# Side-chain replacements in a nanobody against a fungal DUF423 protein

The starting design is a 121-residue nanobody (VHH) modelled against a fungal DUF423-domain-containing protein, on a site formed by two loops and their flanking helices.

Target sequence: MASPFWLTGTLLGASSVAFGAFGAHGLKSRGLAPEKIASWQTAAHYQLVHSVALLVAEQAAPKNVWAKSLFTAGITMFSGSIYLLTLDGQTFKPLGPVTPVGGLCLIAGWLALAFGSRGRVVGL

Starting nanobody: QLQLVESGGGLVQPGGSLRLSCAASGFGFFFYTMAWVRQPHGKGLEYIATISALGLTTWYSDSVKGRFTISRDNAKNTLYLQMNSLKPEDTAMYYCARLYDYDDEDGIDYKGQGTQVTVSS

Co-folded model of the target and the binder:
């Protein structure tokens, strides 16, 4: 049975491709302002990159729960808040501060991976 | 061309009802917070109601709360205002307005030409 972090990383990676395609085609064809399309594409790009980072952490540092948890939380907060704010900024206005907190979680995830547990190296 | 065209105004007796419509074109209506504002003769603009892009959040001025209902049909690019229990003090020019999408301060980005509502015996 696949680990929860592996499944999470692969599903977030796959959905990031779908959201990016929607931004390039769906949102553009519906007349969304270019700066909001750019924000949406940033959210999809960060989701893809950090889903790969989550998969790398699962394979190369499987005991580093902090790195994996921070990447998962960071993706959810950073990209998720941008998606919702783009679709209905007035309704989801309270999520505005969630975006930078998510970004800090992503930064902390990279630092946790750099300086934290790597797990075992036997069997490379 | 960006256009907001209001309709449905007229003369009505106190206690009556009117339904205003605003046809939007030339922009992505689906993505904008929309508002109705009114201007009584010789006075400034007053925000009446707002509705978020997906229609999930509405706001009403205290002067109309419980009497007016804002709604939108994103498939038809149309904004509505149902006005019930009309009072003489509701007499004004009513404007359909597009607001900035995200801002702590509500700002009118574009406003239509308006439709007159007159409540009089």
């Amino acid at each position: 049975m696949a680990s929860p972090f592996w499944l999470t990383g692969t599903l977030l990676g796959a959905s990031s491709v779908a959201f990016g395609a929607f931004g390039a085609h769906g949102l553009k064809s519906r007349g969304l302002a270019p700066e909001k399309i750019a924000s949406w594409q940033t959210a999809a790009h960060y989701q893809l990159v950090h889903s790969v980072a989550l998969l790398v952490a699962e394979q190369a540092a499987p005991k580093n729960v902090w790195a994996k948890s921070l990447f998962t939380a960071g993706i959810t907060m950073f990209s998720g808040s941008i998606y919702l704010l783009t679709l209905d900024g007035q309704t989801f206005k309270p999520l505005g501060p969630v975006t930078p907190v998510g970004g800090l979680c992503l930064i902390a995830g990279w630092l946790a991976l750099a300086f934290g547990s790597r797990g075992r190296v036997v069997g490379l | 061309q960006l256009q907001l065209v209001e309709s449905g105004g007229g003369l009505v007796q106190p206690g009556g009802s009117l339904r205003l419509s605003c046809a939007a074109s030339g922009f992505g209506f689906f993505f904008y917070t929309m508002a109705w504002v009114r201007q009584p003769h010789g006075k400034g603009l007053e925000y009446i109601a707002t509705i978020s892009a997906l229609g999930l959040t509405t706001w009403y001025s205290d002067s109309v709360k419980g009497r007016f209902t804002i709604s939108r049909d994103n498939a038809k690019n149309t904004l509505y205002l149902q006005m019930n229990s009309l009072k003489p003090e509701d007499t004004a020019m009513y404007y359909c307005a597009r607001l900035y999408d995200y801002d702590d301060e509500d700002g009118i980005d574009y406003k239509g030409q308006g439709t007159q509502v007159t409540v009089s015996s």

Every structure here is predicted, and each binding outcome is inferred from those models without any measurement. Numbering is sequential along each chain and follows no antibody scheme.

On one side of the site, binder Phe31 rests against target Leu27, Arg30 and Leu32. On the other, binder Ser52 hydrogen-bonds to target Asp88 and Thr91 and lies against Gln90. Binder Ala53 and Leu54 cover Asp88, while binder Leu56 and Thr57 meet Thr91. Target Lys93 takes a backbone hydrogen bond from binder Asp103 and forms a salt bridge with binder Asp104. Each mutant is built from and compared with the reference, the best design up to that point.

## Leu54→Trp

Leu54→Trp is predicted to bind far worse than the reference. Leucine lies against target Asp88 and makes a backbone hydrogen bond to it, whereas the mutant has no reliable placement. The rigid indole may be too bulky beside this loop.

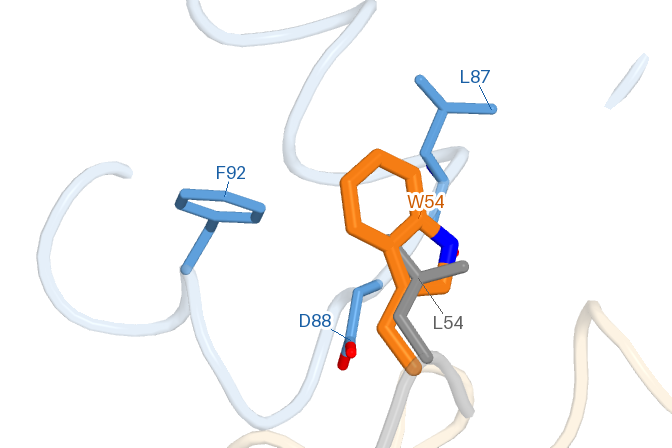
Leu54→Trp, with the old side chain in gray, the new one in orange and target Leu87, Asp88 and Phe92 in blue. Dashes in these pictures mark polar contacts in a single prediction; the description keeps to bonds found in a majority of the models.

## Ser52→Arg

The predicted effect of Ser52→Arg is strongly negative. Serine hydrogen-bonds to both target Asp88 and Thr91; with arginine, the binding mode becomes uncertain. Arginine could in principle pair with aspartate, but probably lacks the room here.

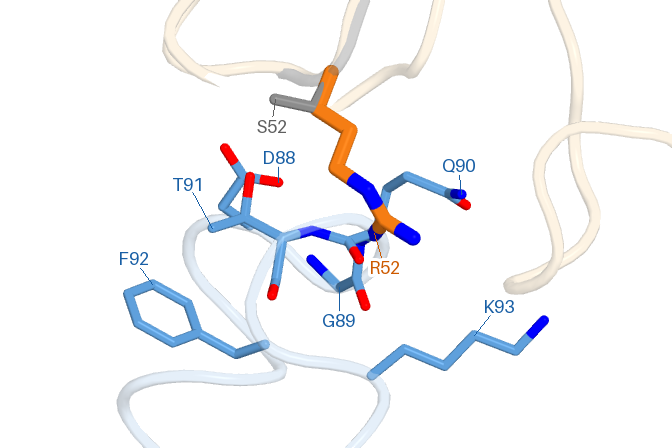
Ser52→Arg laid onto the reference pose, near target Asp88, Gln90 and Thr91.

## Phe31→Tyr

Phe31→Tyr scores below the reference. The original ring contacts target Leu27, Arg30 and Leu32, and the mutant cannot be placed with confidence. An added hydroxyl may be costly to bury among leucines.

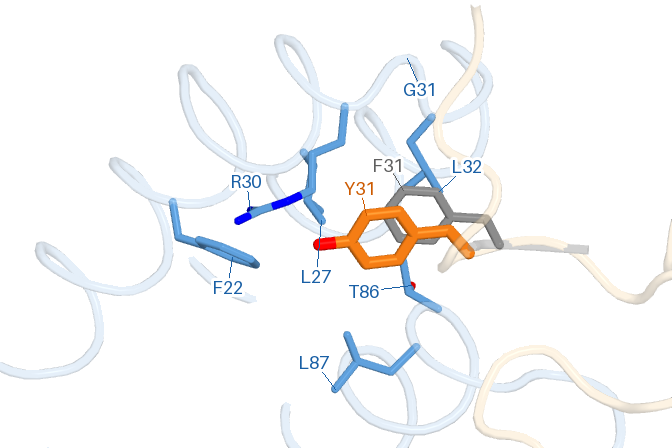
Phe31→Tyr among target Phe22, Leu27, Arg30, Leu32 and Leu87.

## Asp101→Glu

Asp101→Glu leaves predicted affinity essentially unchanged, and the reference stays. Aspartate only grazes target Lys36, and the longer glutamate finds no lasting partner, so there appears to be little to lose.

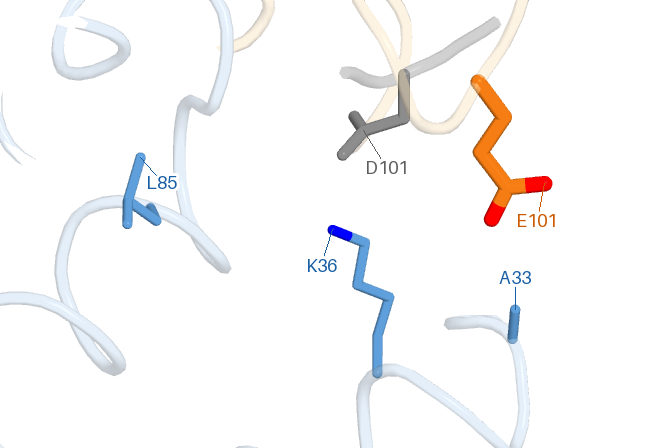
Asp101→Glu near target Ala33, Lys36 and Leu85.

## Ser52→Tyr

Predicted affinity is far lower with Ser52→Tyr. The serine's bonds to target Asp88 and Thr91 give way to a poorly defined complex. Tyrosine retains a hydroxyl, so this result and the arginine mutant together point to size as the constraint.

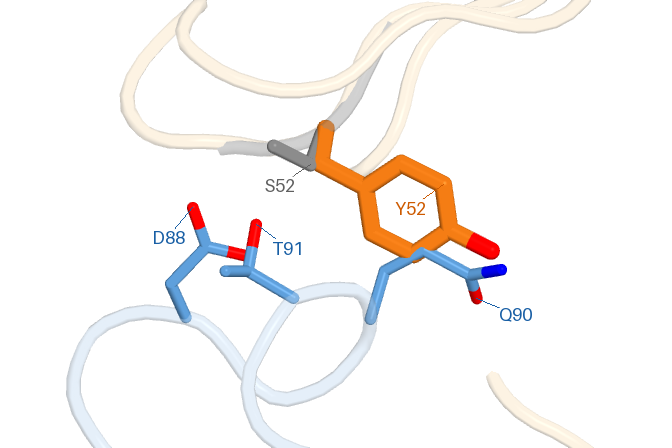
Ser52→Tyr superimposed on the reference pose, with target Asp88, Gln90 and Thr91.

## Tyr102→Leu

Tyr102→Leu scores about level with the reference and is not kept. Tyrosine brushes target Gly89 and Lys93, while leucine makes no consistent contact. The salt bridge from binder Asp104 to Lys93 also disappears, which suggests that it contributes little.

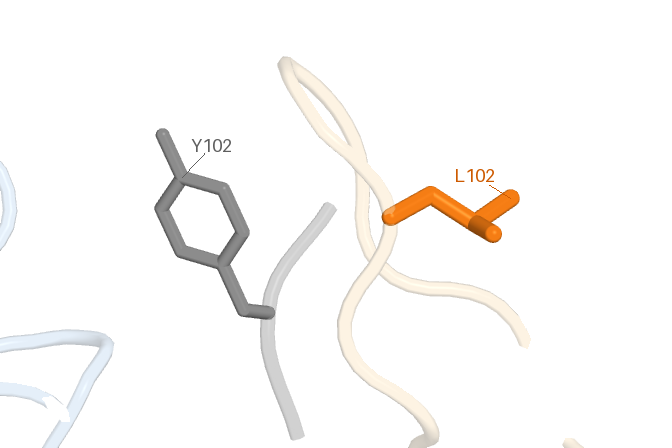
Tyr102→Leu, with the earlier binder laid onto the mutant's pose.

## Gly55→Asn

Gly55→Asn is predicted to diminish binding. Both residues only skim target Asp88. Elsewhere, binder Thr33 gains contact with target Gln90, and binder Asp104 loses its bridge to Lys93. The same loss is tolerated with Tyr102→Leu, so the contacts do not explain the decline.

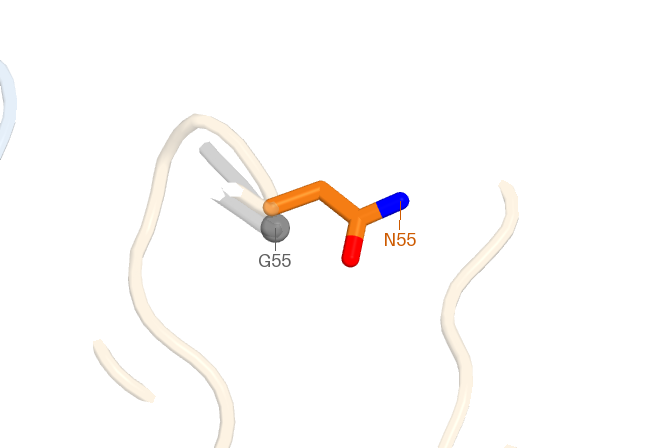
Gly55→Asn, with no target residue close enough to be drawn.

## Leu56→His and Asp101→Ile

Together, Leu56→His and Asp101→Ile score far below the reference. Leu56 originally leans on target Thr91 and Asp101 just reaches target Lys36; the mutant has no dependable pose. A polar ring may spoil the packing at Thr91, or isoleucine may sit poorly near the lysine, but the two effects cannot be separated.

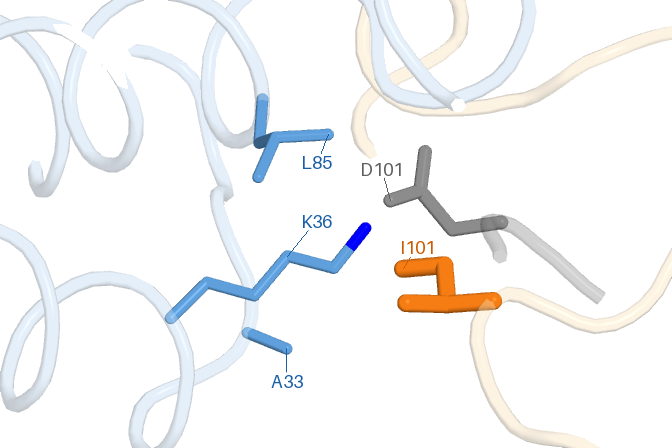
Asp101→Ile laid onto the reference pose, near target Ala33, Lys36 and Leu85.

## Leu54→Gly

Leu54→Gly has a large negative predicted effect. Glycine removes the side chain that covers target Asp88 and makes the backbone more flexible, and no convincing complex emerges. Since tryptophan also fares badly, the position seems to need intermediate bulk.

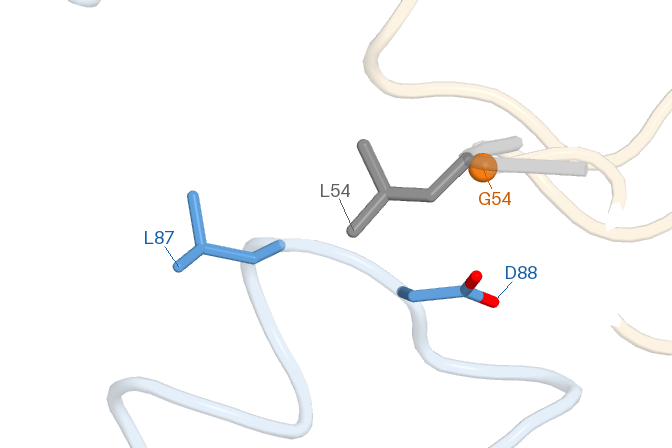
Leu54→Gly beside target Leu87 and Asp88.

## Gly28→Asp and Thr57→Ser

The mutant carrying Gly28→Asp and Thr57→Ser is predicted to bind worse. In the reference, Gly28 lightly touches target Arg30 and Gly31, and Thr57 both hydrogen-bonds to and rests against target Thr91. The mutant's placement is uncertain. Losing threonine's methyl group or glycine's conformational freedom could each be responsible.

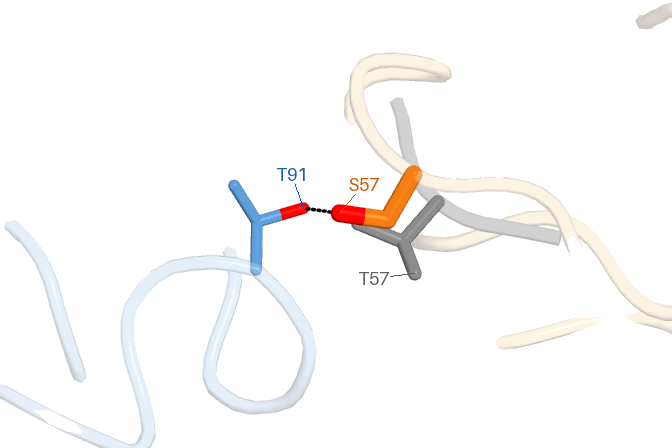
Thr57→Ser next to target Thr91.

## Tyr100→Glu and Asp106→Leu

Tyr100→Glu with Asp106→Leu is predicted to boost binding, and this mutant becomes the reference. Leu106 settles against target Gln90, where aspartate had no stable contact. Position 100 has no steady partner before or after. The new nonpolar packing is a plausible cause, although neither replacement is tested alone.

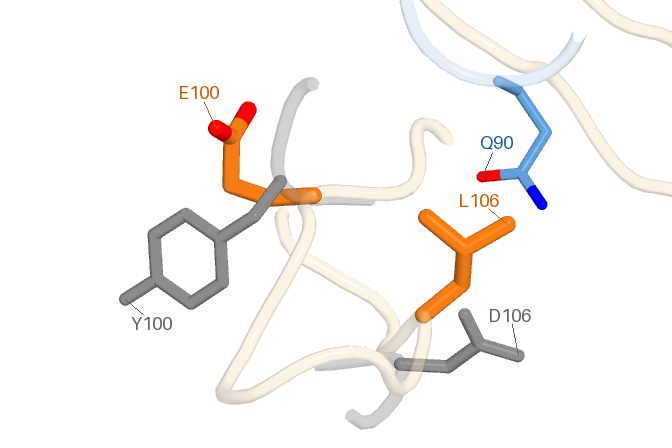
Asp106→Leu and Tyr100→Glu, shown with target Gln90.

## Phe31→Tyr in the Glu100, Leu106 background

In this background, Phe31→Tyr lowers predicted affinity. Tyrosine keeps the contacts with target Leu27, Arg30 and Leu32 but loses one that phenylalanine now makes with Gly31. Both tests suggest that this largely nonpolar patch prefers a ring without a hydroxyl.

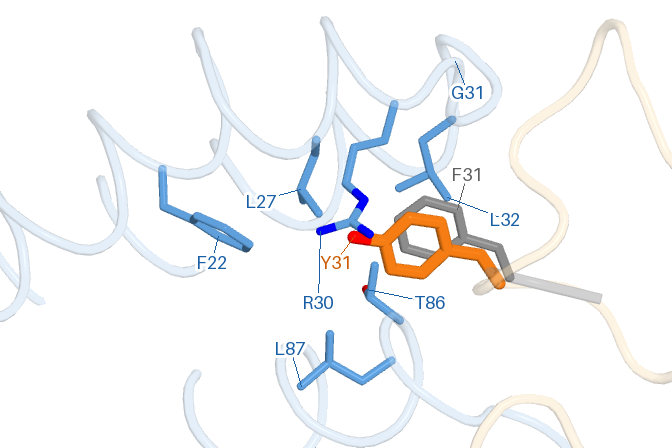
Phe31→Tyr with target Leu27, Arg30, Gly31, Leu32 and neighbouring residues.

## Tyr32→Phe

Tyr32→Phe scores above the reference and is carried forward. Tyrosine has no persistent contact, whereas phenylalanine lies against target Gly31 and Leu32. Binder Phe31 also reaches target Phe22 and Leu87, and binder Gly28 gains a backbone-to-backbone hydrogen bond with target Arg30. Removing the hydroxyl may let this loop seat more closely, apparently outweighing the contacts that binder Leu54 and Leu56 lose with target Leu87 and Phe92, respectively.

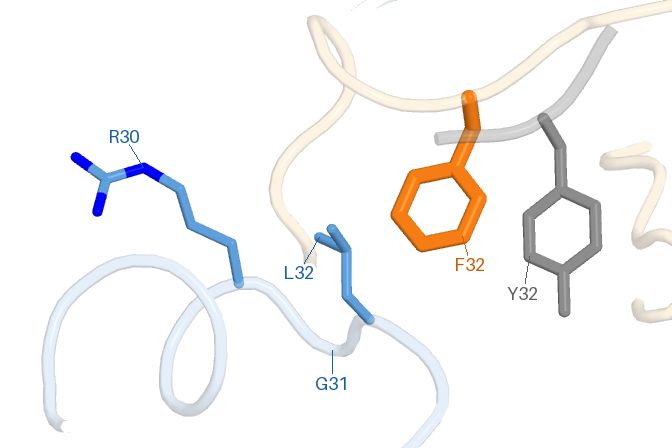
Tyr32→Phe beside target Arg30, Gly31 and Leu32.

## Phe32→Val and Asp104→Glu

The predicted effect of Phe32→Val plus Asp104→Glu is negative. Valine loses the ring's hold on target Gly31 and Leu32, and the recent gains at binder Gly28 and Phe31 vanish. Binder Ser52, Leu54 and Leu56 recover packing around the other target loop, while either acid at 104 only grazes target Lys93. Valine's shorter reach is the likelier cause, though it is not isolated.

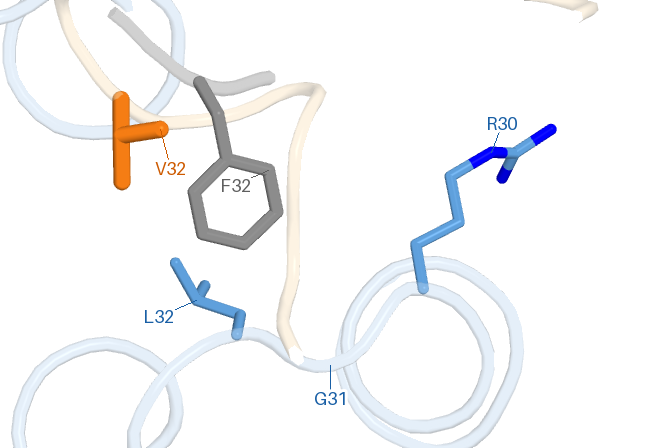
Phe32→Val beside target Arg30, Gly31 and Leu32.

## Phe30→Glu

Predicted affinity is higher with Phe30→Glu, which gives the new reference. Phenylalanine makes only marginal contact with target Leu87, whereas glutamate forms a salt bridge with target Arg30. The gain probably comes from trading an underused hydrophobic ring for a complementary charge.

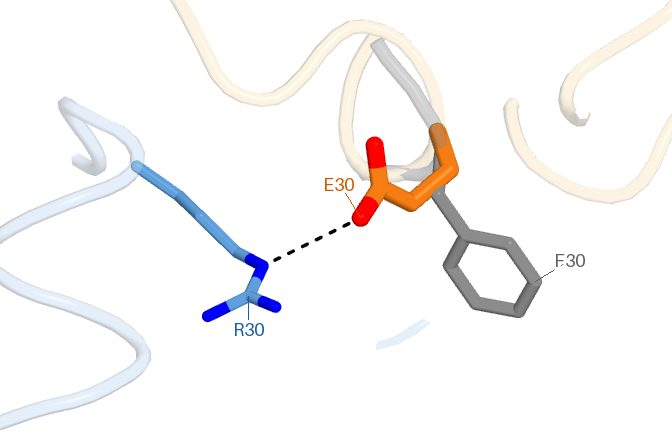
Phe30→Glu next to target Arg30.

## Leu54→Lys and Asp101→His

Combining Leu54→Lys and Asp101→His is predicted to diminish binding. Lysine preserves the packing and backbone bond at target Asp88 and adds contact with Leu87, perhaps because its aliphatic stem partly mimics leucine. Histidine still grazes target Lys36 but no longer Gln90. Binder Ser52 gains packing against Gln90, while binder Thr33 and Leu106 lose theirs. Those losses may explain the decline, which cannot be assigned to either replacement.

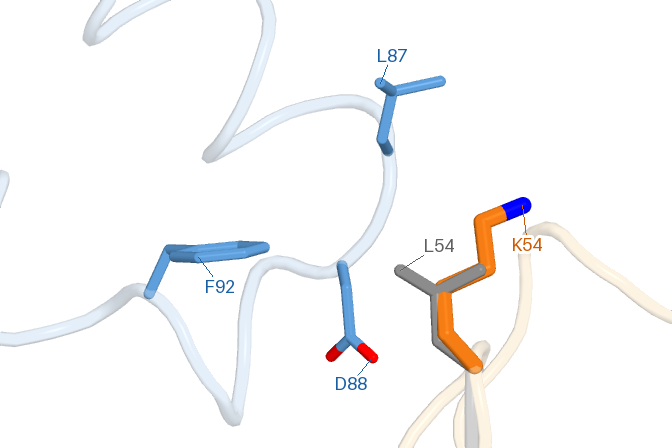
Leu54→Lys near target Leu87, Asp88 and Phe92.

## The final design

The best design carries Phe30→Glu, Tyr32→Phe, Tyr100→Glu and Asp106→Leu.

Final nanobody: QLQLVESGGGLVQPGGSLRLSCAASGFGFEFFTMAWVRQPHGKGLEYIATISALGLTTWYSDSVKGRFTISRDNAKNTLYLQMNSLKPEDTAMYYCARLEDYDDELGIDYKGQGTQVTVSS

It scores far above the starting design, and its interface is confidently predicted. In this model, binder Glu100 also forms a salt bridge with target Lys36, a contact not evident when the replacement first appears.

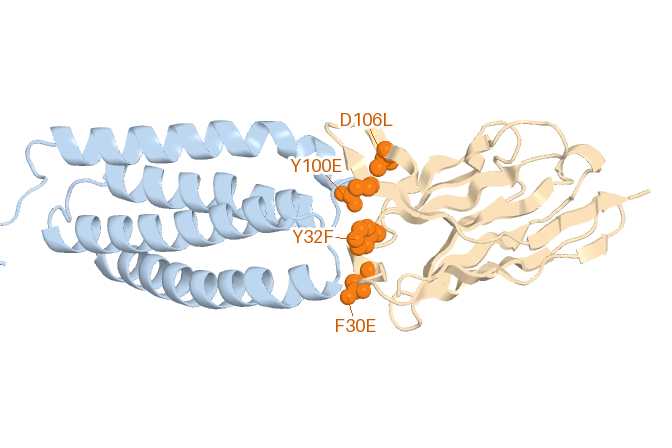
The final complex, with the target in pale blue, the binder in pale orange and the replaced side chains as orange spheres.

## What this target wants from a binder

Around target Leu27 to Leu32, the predictions favor phenylalanine at binder positions 31 and 32, with an acid at 30 to pair with target Arg30. Binder Gly28 adds a backbone bond to the same arginine.

At target Asp88 and Thr91, they favor keeping the original binder loop: a small hydrogen-bonding serine at 52, Ala53, a mid-sized leucine at 54, and Gly55. Leu56 and Thr57 are supported by their contacts and by paired replacements only, as are Leu106 against target Gln90 and Glu100 opposite target Lys36.

The predictions disfavor large side chains at 52, very large or absent ones at 54, ring hydroxyls at 31 or 32, and probably a short side chain at 32. Peripheral changes such as Asp101→Glu and Tyr102→Leu offer no predicted gain.